Q: A single tyrosine stands among the leucines and charged residues of this site, on a TumE family toxin-antitoxin protein from Thiothrix lacustris.

The target sequence: MAYNTMMKAKKLLDSKHAFDDGAIQQLVIWDLPKPVFGSQHHYKYSLYYGKNGERIVGYDNERGKGDHKHIHGQEYPYTFSGLDVLVRDFLDDVKRVKHER

The starting antibody Fv: VH: EVQLVESGGGLVQPGRSLRLSCAASGFTFSKFDVHWARQVPGKGLEWVSGIKYDGSIIEYADSVKGRFAMSRDNAKNSLYLEMNSLRTEDTALYYCAKMPNWDGSDSEEGKEVWGQGTTVTVSS VL: DIQMTQSPSSLSASVGDRVTITCRASQSIKLHLSWYQQKPGKAPKLLINSALIQQSGVPPWFSGSGSGTDFTLTISSLQPEDFATYYCQQTSNDQWTFGQGTKVEIK

Predicted starting complex, target first:
């Protein structure tokens, strides 16, 4: 299985949690065989926290836009510094927006 | 209730064979990869073997490869480990375990589960 | 084959202490690392999956960090119920490899 993943995308993280207040948190990370267009690394990711169909916190590098994040509908550039930092930064932002209420 | 229950352990002589079973209940067995692990009392955990949800891939630890055969019967919600050419170092508590399902829910079905274990003693 | 080196093999600590346990993989396993707690006579309990994701029902003073080859389990304030043996586990390549364990004992 490992030797096949050198030629194919491999899912590294696929986590989804539904909170009591109806919020949803979803983390998906793929390790790709080639660098992601617009990024300087091999990981394609979509990290989401939202409620009632509205994204409140998002981190992604899809559609050739490079690494970026969304907070309350505003888009910001994001500097990728590793998988663990990526996930930690996302979870910290989620924690921060939960405390704003 | 999500459960895994091991059975078939016992006392056997070196060179003999034993078949372990693991009965699954409370979840859709065919959705999950499952594994055997073992532990000598007072010692660390050791992986033994694993099988994909559909039986397509079976992997073994080097220490048991060629002697143990793992299989699953999804229609019977059962996992098996046939242990041949047993050695004294195979003496351990044997667990079956299922991997968490990452479908994004906190459901009881999606959580990692370990059985209580069944003891295998290989001694002359 | 992927080897997991867990450190330390044992430690003594007091309630309220910050405890750090490390694992090193012999090659990159990206995020495919889990942390387990095991108490005597019990099956292992999953604390952290995918290196970073705290499992439901796990106390908030447990956290995981790292990716690639170096991983850390942190217990930010050790509680009486946390005296146990801890294992890391790599899950890449459809195989498991456990670290040798870290026994956390009362001082």
């Amino acid at each position: 299985m490992a030797y096949n993943t050198m030629m194919k995308a491999k899912k590294l993280l696929d986590s989804k949690h539904a909170f009591d207040d109806g919020a949803i948190q979803q983390l998906v990370i793929w390790d790709l065989p080639k660098p992601v267009f617009g990024s300087q690394h091999h990981y394609k990711y979509s990290l989401y926290y939202g409620k009632n169909g509205e994204r409140i916190v998002g981190y992604d590098n899809e559609r050739g836009k490079g690494d970026h994040k969304h907070i309350h509908g505003q888009e910001y550039p994001y500097t990728f510094s590793g998988l663990d930092v990526l996930v930690r930064d996302f979870l910290d932002d989620v924690k921060r927006v939960k405390h704003e209420r | 209730e999500v459960q895994l229950v091991e059975s078939g352990g016992g006392l056997v002589q070196p060179g003999r064979s034993l078949r372990l079973s693991c009965a699954a209940s409370g979840f859709t067995f065919s959705k999950f990869d499952v594994h055997w692990a073992r532990q000598v009392p007072g010692k660390g955990l050791e992986w033994v073997s694993g099988i994909k949800y559909d039986g397509s891939i079976i992997e073994y630890a080097d220490s048991v490869k060629g002697r143990f055969a793992m299989s699953r019967d999804n229609a019977k919600n059962s996992l098996y480990l046939e242990m041949n050419s047993l050695r004294t170092e195979d003496t351990a508590l044997y667990y079956c375990a299922k991997m968490p399902n990452w479908d994004g829910s906190d459901s009881e079905e999606g959580k990692e589960v370990w059985g209580q274990g069944t003891t295998v003693t290989v001694s002359s | 084959d992927i080897q997991m080196t867990q450190s330390p093999s044992s430690l003594s600590a007091s309630v309220g202490d910050r405890v750090t346990i490390t694992c090193r993989a012999s090659q990159s396993i990206k995020l495919h690392l889990s942390w387990y707690q095991q108490k005597p006579g019990k099956a292992p309990k999953l604390l952290i999956n995918s290196a970073l994701i705290q499992q439901s029902g796990v106390p908030p003073w447990f956290s995981g960090s790292g990716s690639g080859t170096d991983f850390t389990l942190t217990i930010s304030s050790l509680q009486p119920e946390d005296f146990a043996t801890y294992y890391c586990q790599q899950t890449s390549n459809d195989q498991w490899t456990f670290g040798q364990g870290t026994k956390v004992e009362i001082k």

How should the trials be read?

A: Structures and effects on binding alike are computed here, never measured. Each trial is compared with the template, the best design so far. Numbering is sequential along each chain; antibody residues are marked VH or VL, and unmarked residues are the target's.

Q: What does VL H32K, in CDR-L1, do?

A: The modelled interface improves greatly. The starting design has no reliable pose, whereas VL K32 lies against L12 and hydrogen-bonds to the backbone of K11. Lysine's long stem and amino tip plausibly suit this strand. The variant becomes the template.

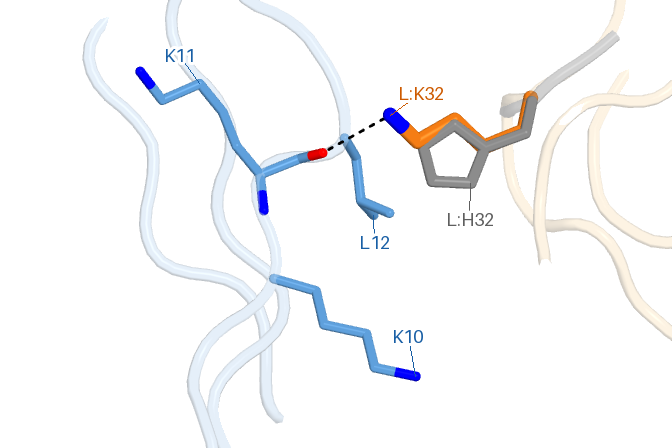
VL H32K near K10, K11 and L12, with the old side chain gray, the new one orange and target residues blue. Here and below, any dashes link polar atoms that lie close in one sampled model; only those that persist from model to model count as bonds in the text.

Q: And VH W102I + VH G104T + VL L52V?

A: The set is predicted to impair binding severely and is dropped. In CDR-H3, VH W102 rests on D14, while isoleucine only grazes L12 and D14. VH G104 brushes S15 to H17; threonine makes no lasting contact. Between them, VH D103 loses its backbone hydrogen bond with D14 and sits near that residue's like charge. VL V52 keeps leucine's contacts with D84 and V87, so the disturbed loop is the likelier cause, though no mutation is isolated.

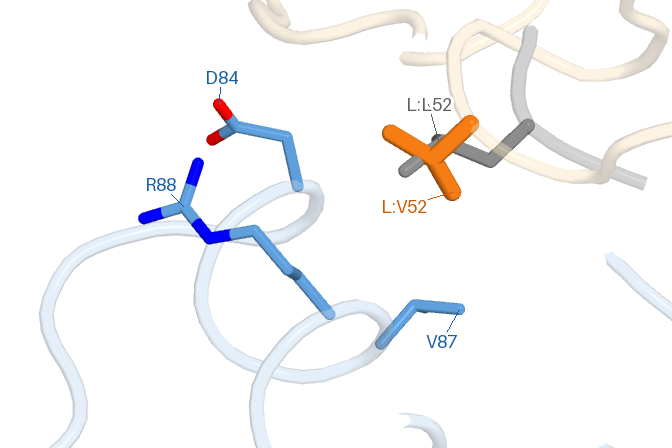
VL L52V beside D84, V87 and R88.

Q: What about VL L31I?

A: It is far inferior by the score. VL L31, in CDR-L1, packs against the helix residue L83, and with isoleucine no dependable pose remains. The two are similarly hydrophobic, so shape probably matters: isoleucine branches closer to the backbone. Leucine stays.

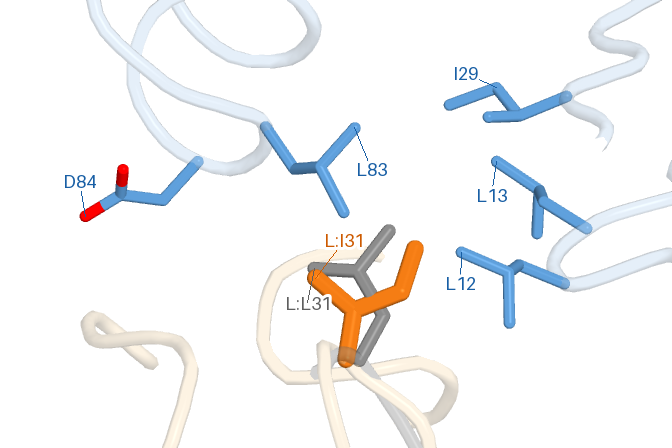
VL L31I with L12, L13, I29, L83 and D84.

Q: How does VL S92Y, in CDR-L3, fare?

A: It is predicted to improve binding greatly and joins the template. Serine has no steady contact, while VL Y92 packs against K10 and hydrogen-bonds to it through its backbone. An aromatic ring offers a broad surface for a lysine's stem. Elsewhere, VL K30 gains a hydrogen bond to Y43, and VH D106 one to the backbone of A18.

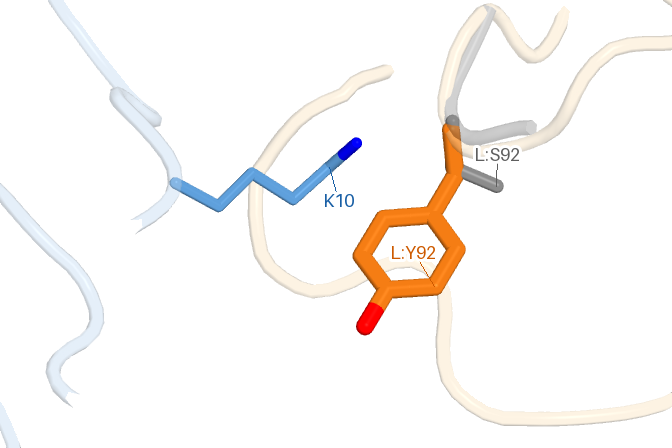
VL S92Y next to K10.

Q: What comes of VL I53L, in CDR-L2?

A: The modelled interface is about as good as before. Both side chains pack on L13, which seems to accept either shape. VL L31 adds a contact with D84, without evident benefit, and the template stands.

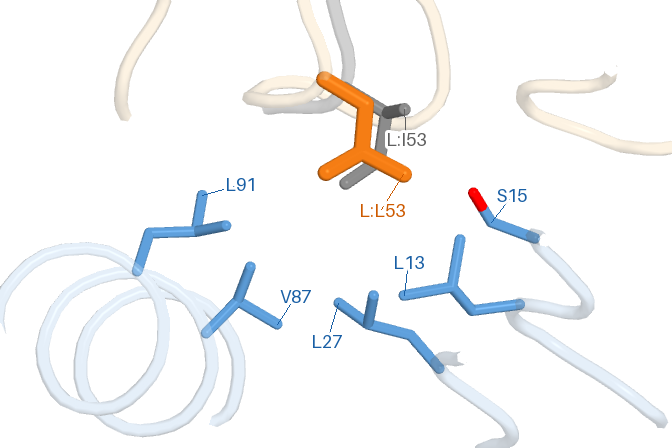
VL I53L with L13, S15, L27, V87 and L91.

Q: And VH V34M + VH W102P + VH D103N?

A: The variant is roughly level by the score and is not kept. VH position 34, in CDR-H1, makes no lasting contact either way. Proline only skims D14 and S15, where tryptophan packs on D14. VH D103 lies along L13 to S15, hydrogen-bonded to the backbone of D14; asparagine still touches D14 but bonds to K11 instead. VH D106 loses its bond to A18. These particular CDR-H3 contacts therefore look replaceable.

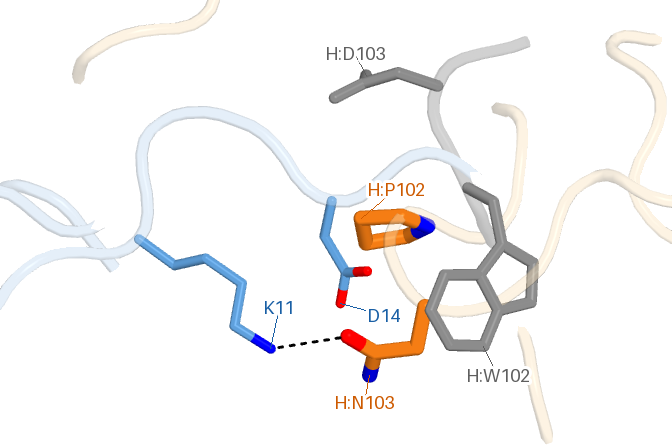
VH D103N and VH W102P near K11 and D14, with the old binder laid onto the new pose.

Q: What happens with VL D94L, in CDR-L3?

A: The modelled interface deteriorates, so the template keeps aspartate. Neither residue holds a contact with the target, leaving the decline unexplained.

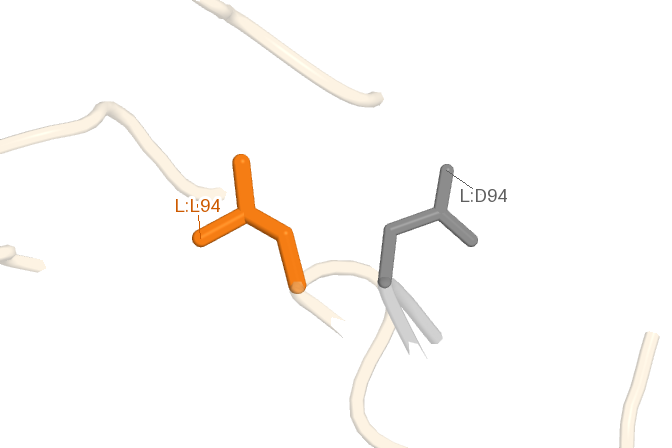
VL D94L, with no target residue close enough to draw.

Q: How about VH D103G + VL L31H + VL I53V?

A: Together they are predicted to impair binding heavily, and they are discarded. The template's side chains rest on L13 to S15, on L83 and on L13, respectively; the variant has no trustworthy pose. Glycine removes a side chain, histidine puts polarity beside a leucine, and valine shortens the reach. Any of these could contribute.

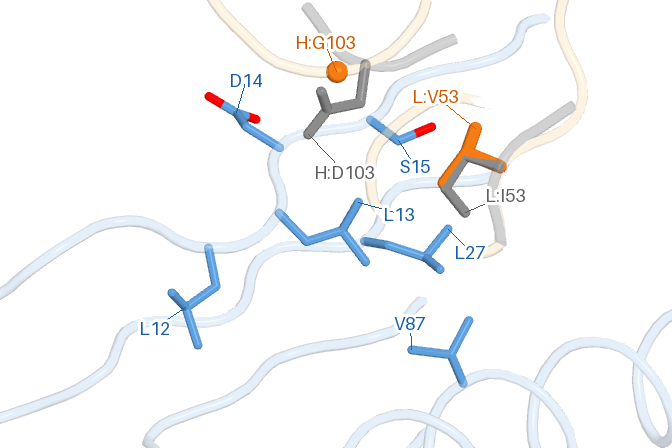
VH D103G and VL I53V with L12 to S15, L27 and V87, the variant laid onto the earlier design's pose.

Q: And VH D103K + VL L31S + VL Y92F?

A: This is much inferior by the score, again lacking a reliable pose, and the template holds. Lysine reverses the charge beside D14, serine offers L83 little hydrophobic surface, and phenylalanine removes the hydroxyl from the ring on K10. Blame cannot be divided, although all three replacements of VL L31 coincide with a lost pose.

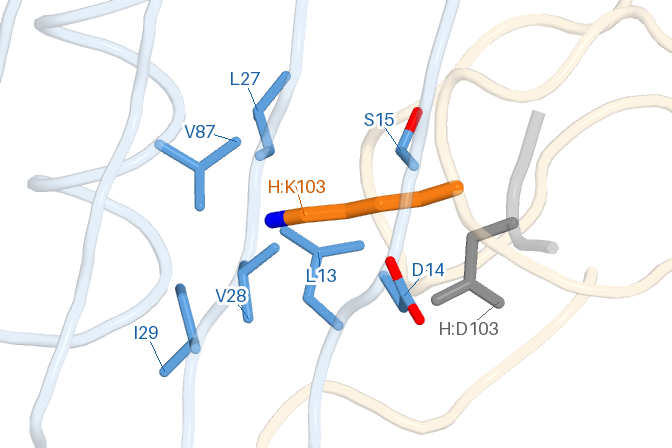
VH D103K with L13 to S15, L27 to I29 and V87, the variant laid onto the earlier design's pose.

Q: What does VL N93D do?

A: It is predicted to leave binding about the same and is not adopted. Despite adjoining VL Y92, neither asparagine nor aspartate engages the target steadily.

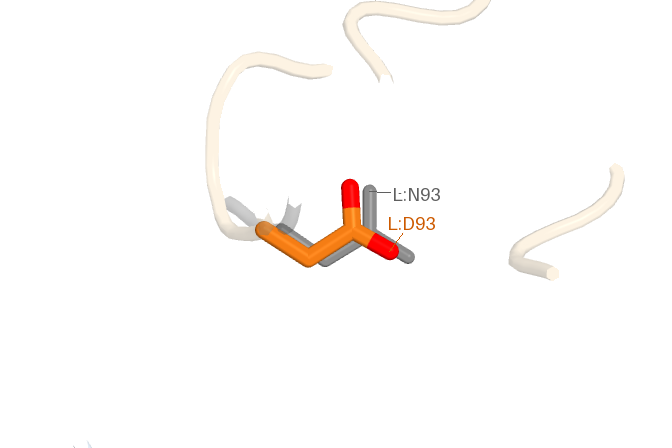
VL N93D, with no target residue near enough to show.

Q: What about VL L52M, in CDR-L2?

A: The modelled interface holds about level. Leucine covers D84, V87 and R88 on the helix; methionine keeps the first two. Another flexible hydrophobic side chain apparently serves, but the template retains leucine.

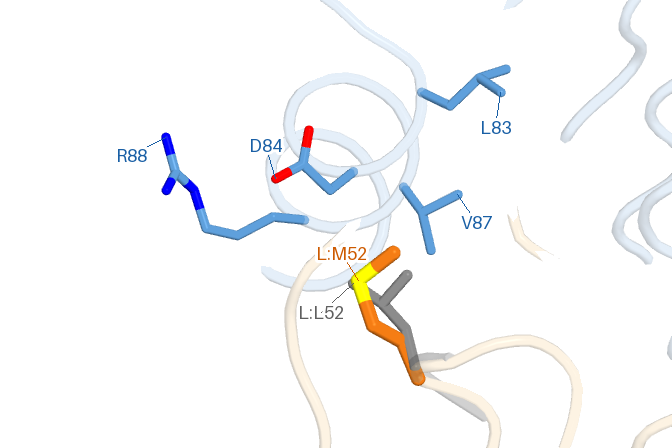
VL L52M beside L83, D84, V87 and R88.

Q: And VH S107L, in CDR-H3?

A: It is comparable by the score and is set aside. Like serine, leucine finds no stable contact, so its added hydrophobic surface has no steady partner on the target.

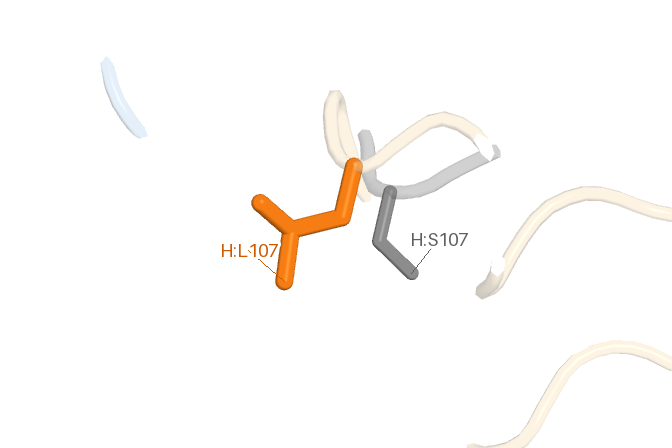
VH S107L, with no target residue within drawing range.

Q: How does VL L52E fare?

A: The modelled interface deteriorates sharply. Leucine's packing on D84, V87 and R88 gives way to an uncertain pose. Glutamate might have paired with R88, but it would also bring negative charge beside D84 and the hydrophobic V87, which probably outweighs that. Leucine remains.

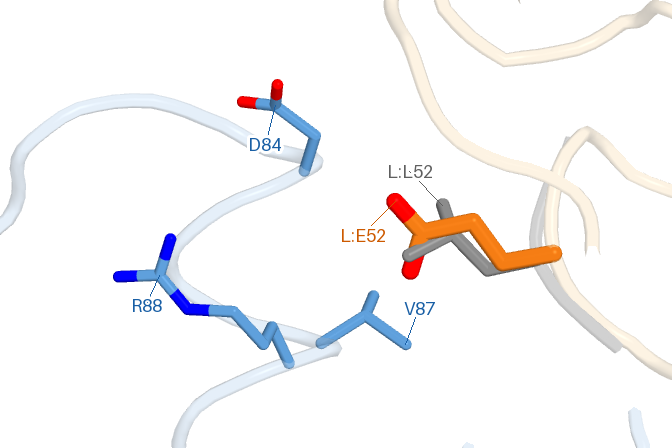
VL L52E with D84, V87 and R88.

Q: What of VH G110H + VL N93D + VL D94L?

A: The combination is predicted to improve binding and becomes the template. None of these positions touches the target steadily, before or after. VH W102 actually loses D14, and VH D106 loses H17 and A18, so contacts do not explain the gain. Singly, VL N93D is neutral and VL D94L unfavorable; VH G110H, in CDR-H3, is never tried alone, so it could act by itself or only with them.

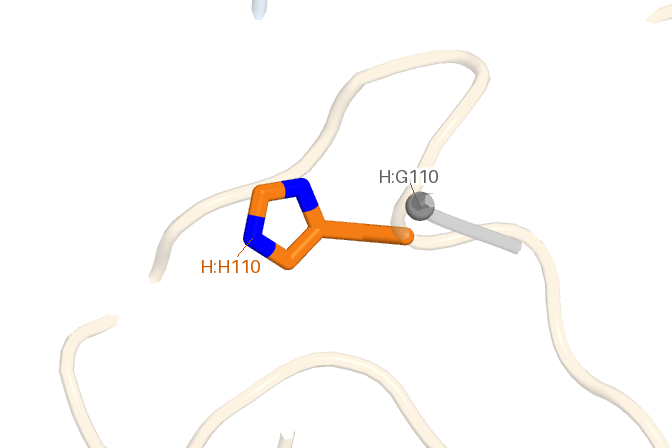
VH G110H, with no target residue close enough to appear.

Q: And VH S105W + VH D106E + VL K30E?

A: The variant is far inferior by the score and is not carried forward. Tryptophan reaches K16, A18 and I24, where serine has no steady contact; VH position 106 has none in either form. VL K30, in CDR-L1, packs on L12 and L83, forms a salt bridge with D31 and hydrogen-bonds to Y43. Glutamate keeps L12 but pairs with K10 instead. The pose shifts, separating VL K32 from L12 and VL L52 from R88, and breaking the bond from VL S67 to D84. Charge reversal is a plausible cause, though not isolated.

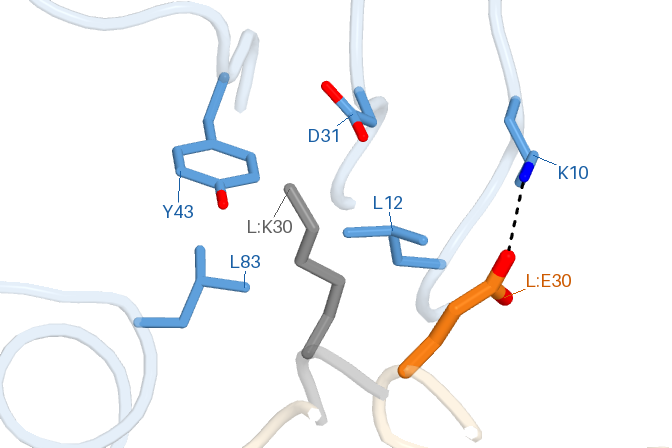
VL K30E with K10, L12, D31, Y43 and L83.

Q: Which design is best overall?

A: The one carrying VL H32K + VL S92Y + VL N93D + VL D94L + VH G110H. It is far superior to the start by the score, with a confidently modelled interface.

Its sequence: VH: EVQLVESGGGLVQPGRSLRLSCAASGFTFSKFDVHWARQVPGKGLEWVSGIKYDGSIIEYADSVKGRFAMSRDNAKNSLYLEMNSLRTEDTALYYCAKMPNWDGSDSEEHKEVWGQGTTVTVSS VL: DIQMTQSPSSLSASVGDRVTITCRASQSIKLKLSWYQQKPGKAPKLLINSALIQQSGVPPWFSGSGSGTDFTLTISSLQPEDFATYYCQQTYDLQWTFGQGTKVEIK

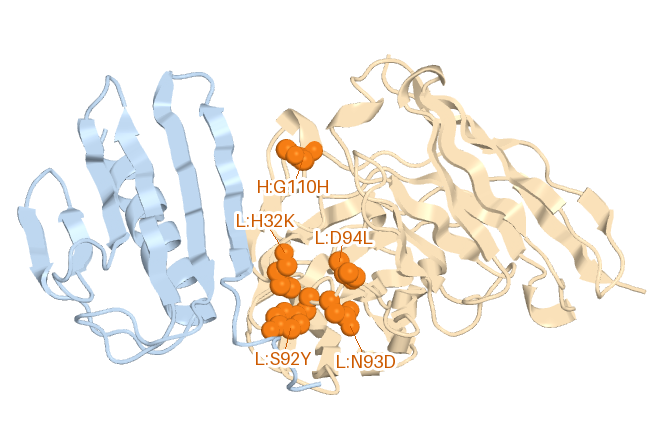
The final complex, target pale blue and binder pale orange, with side chains that differ from the start as orange spheres.

Q: What does this target want from a binder?

A: The predictions favor a VL surface spanning strands and helix. On the strands, they favor lysine at VL 32 against L12, tyrosine at VL 92 against K10, and isoleucine or leucine at VL 53 against L13, which VL S50 also touches. VL K30 links D31 and Y43, and its positive charge looks worth keeping. On the helix, they favor leucine at VL 31 against L83 and leucine or methionine at VL 52 against D84 and V87, with framework hydrogen bonds from VL S67 to D84 and from the VL G64 backbone to R88. They disfavor even a conservative swap at VL 31, negative charge at VL 52 and, less certainly, negative charge at VL 30.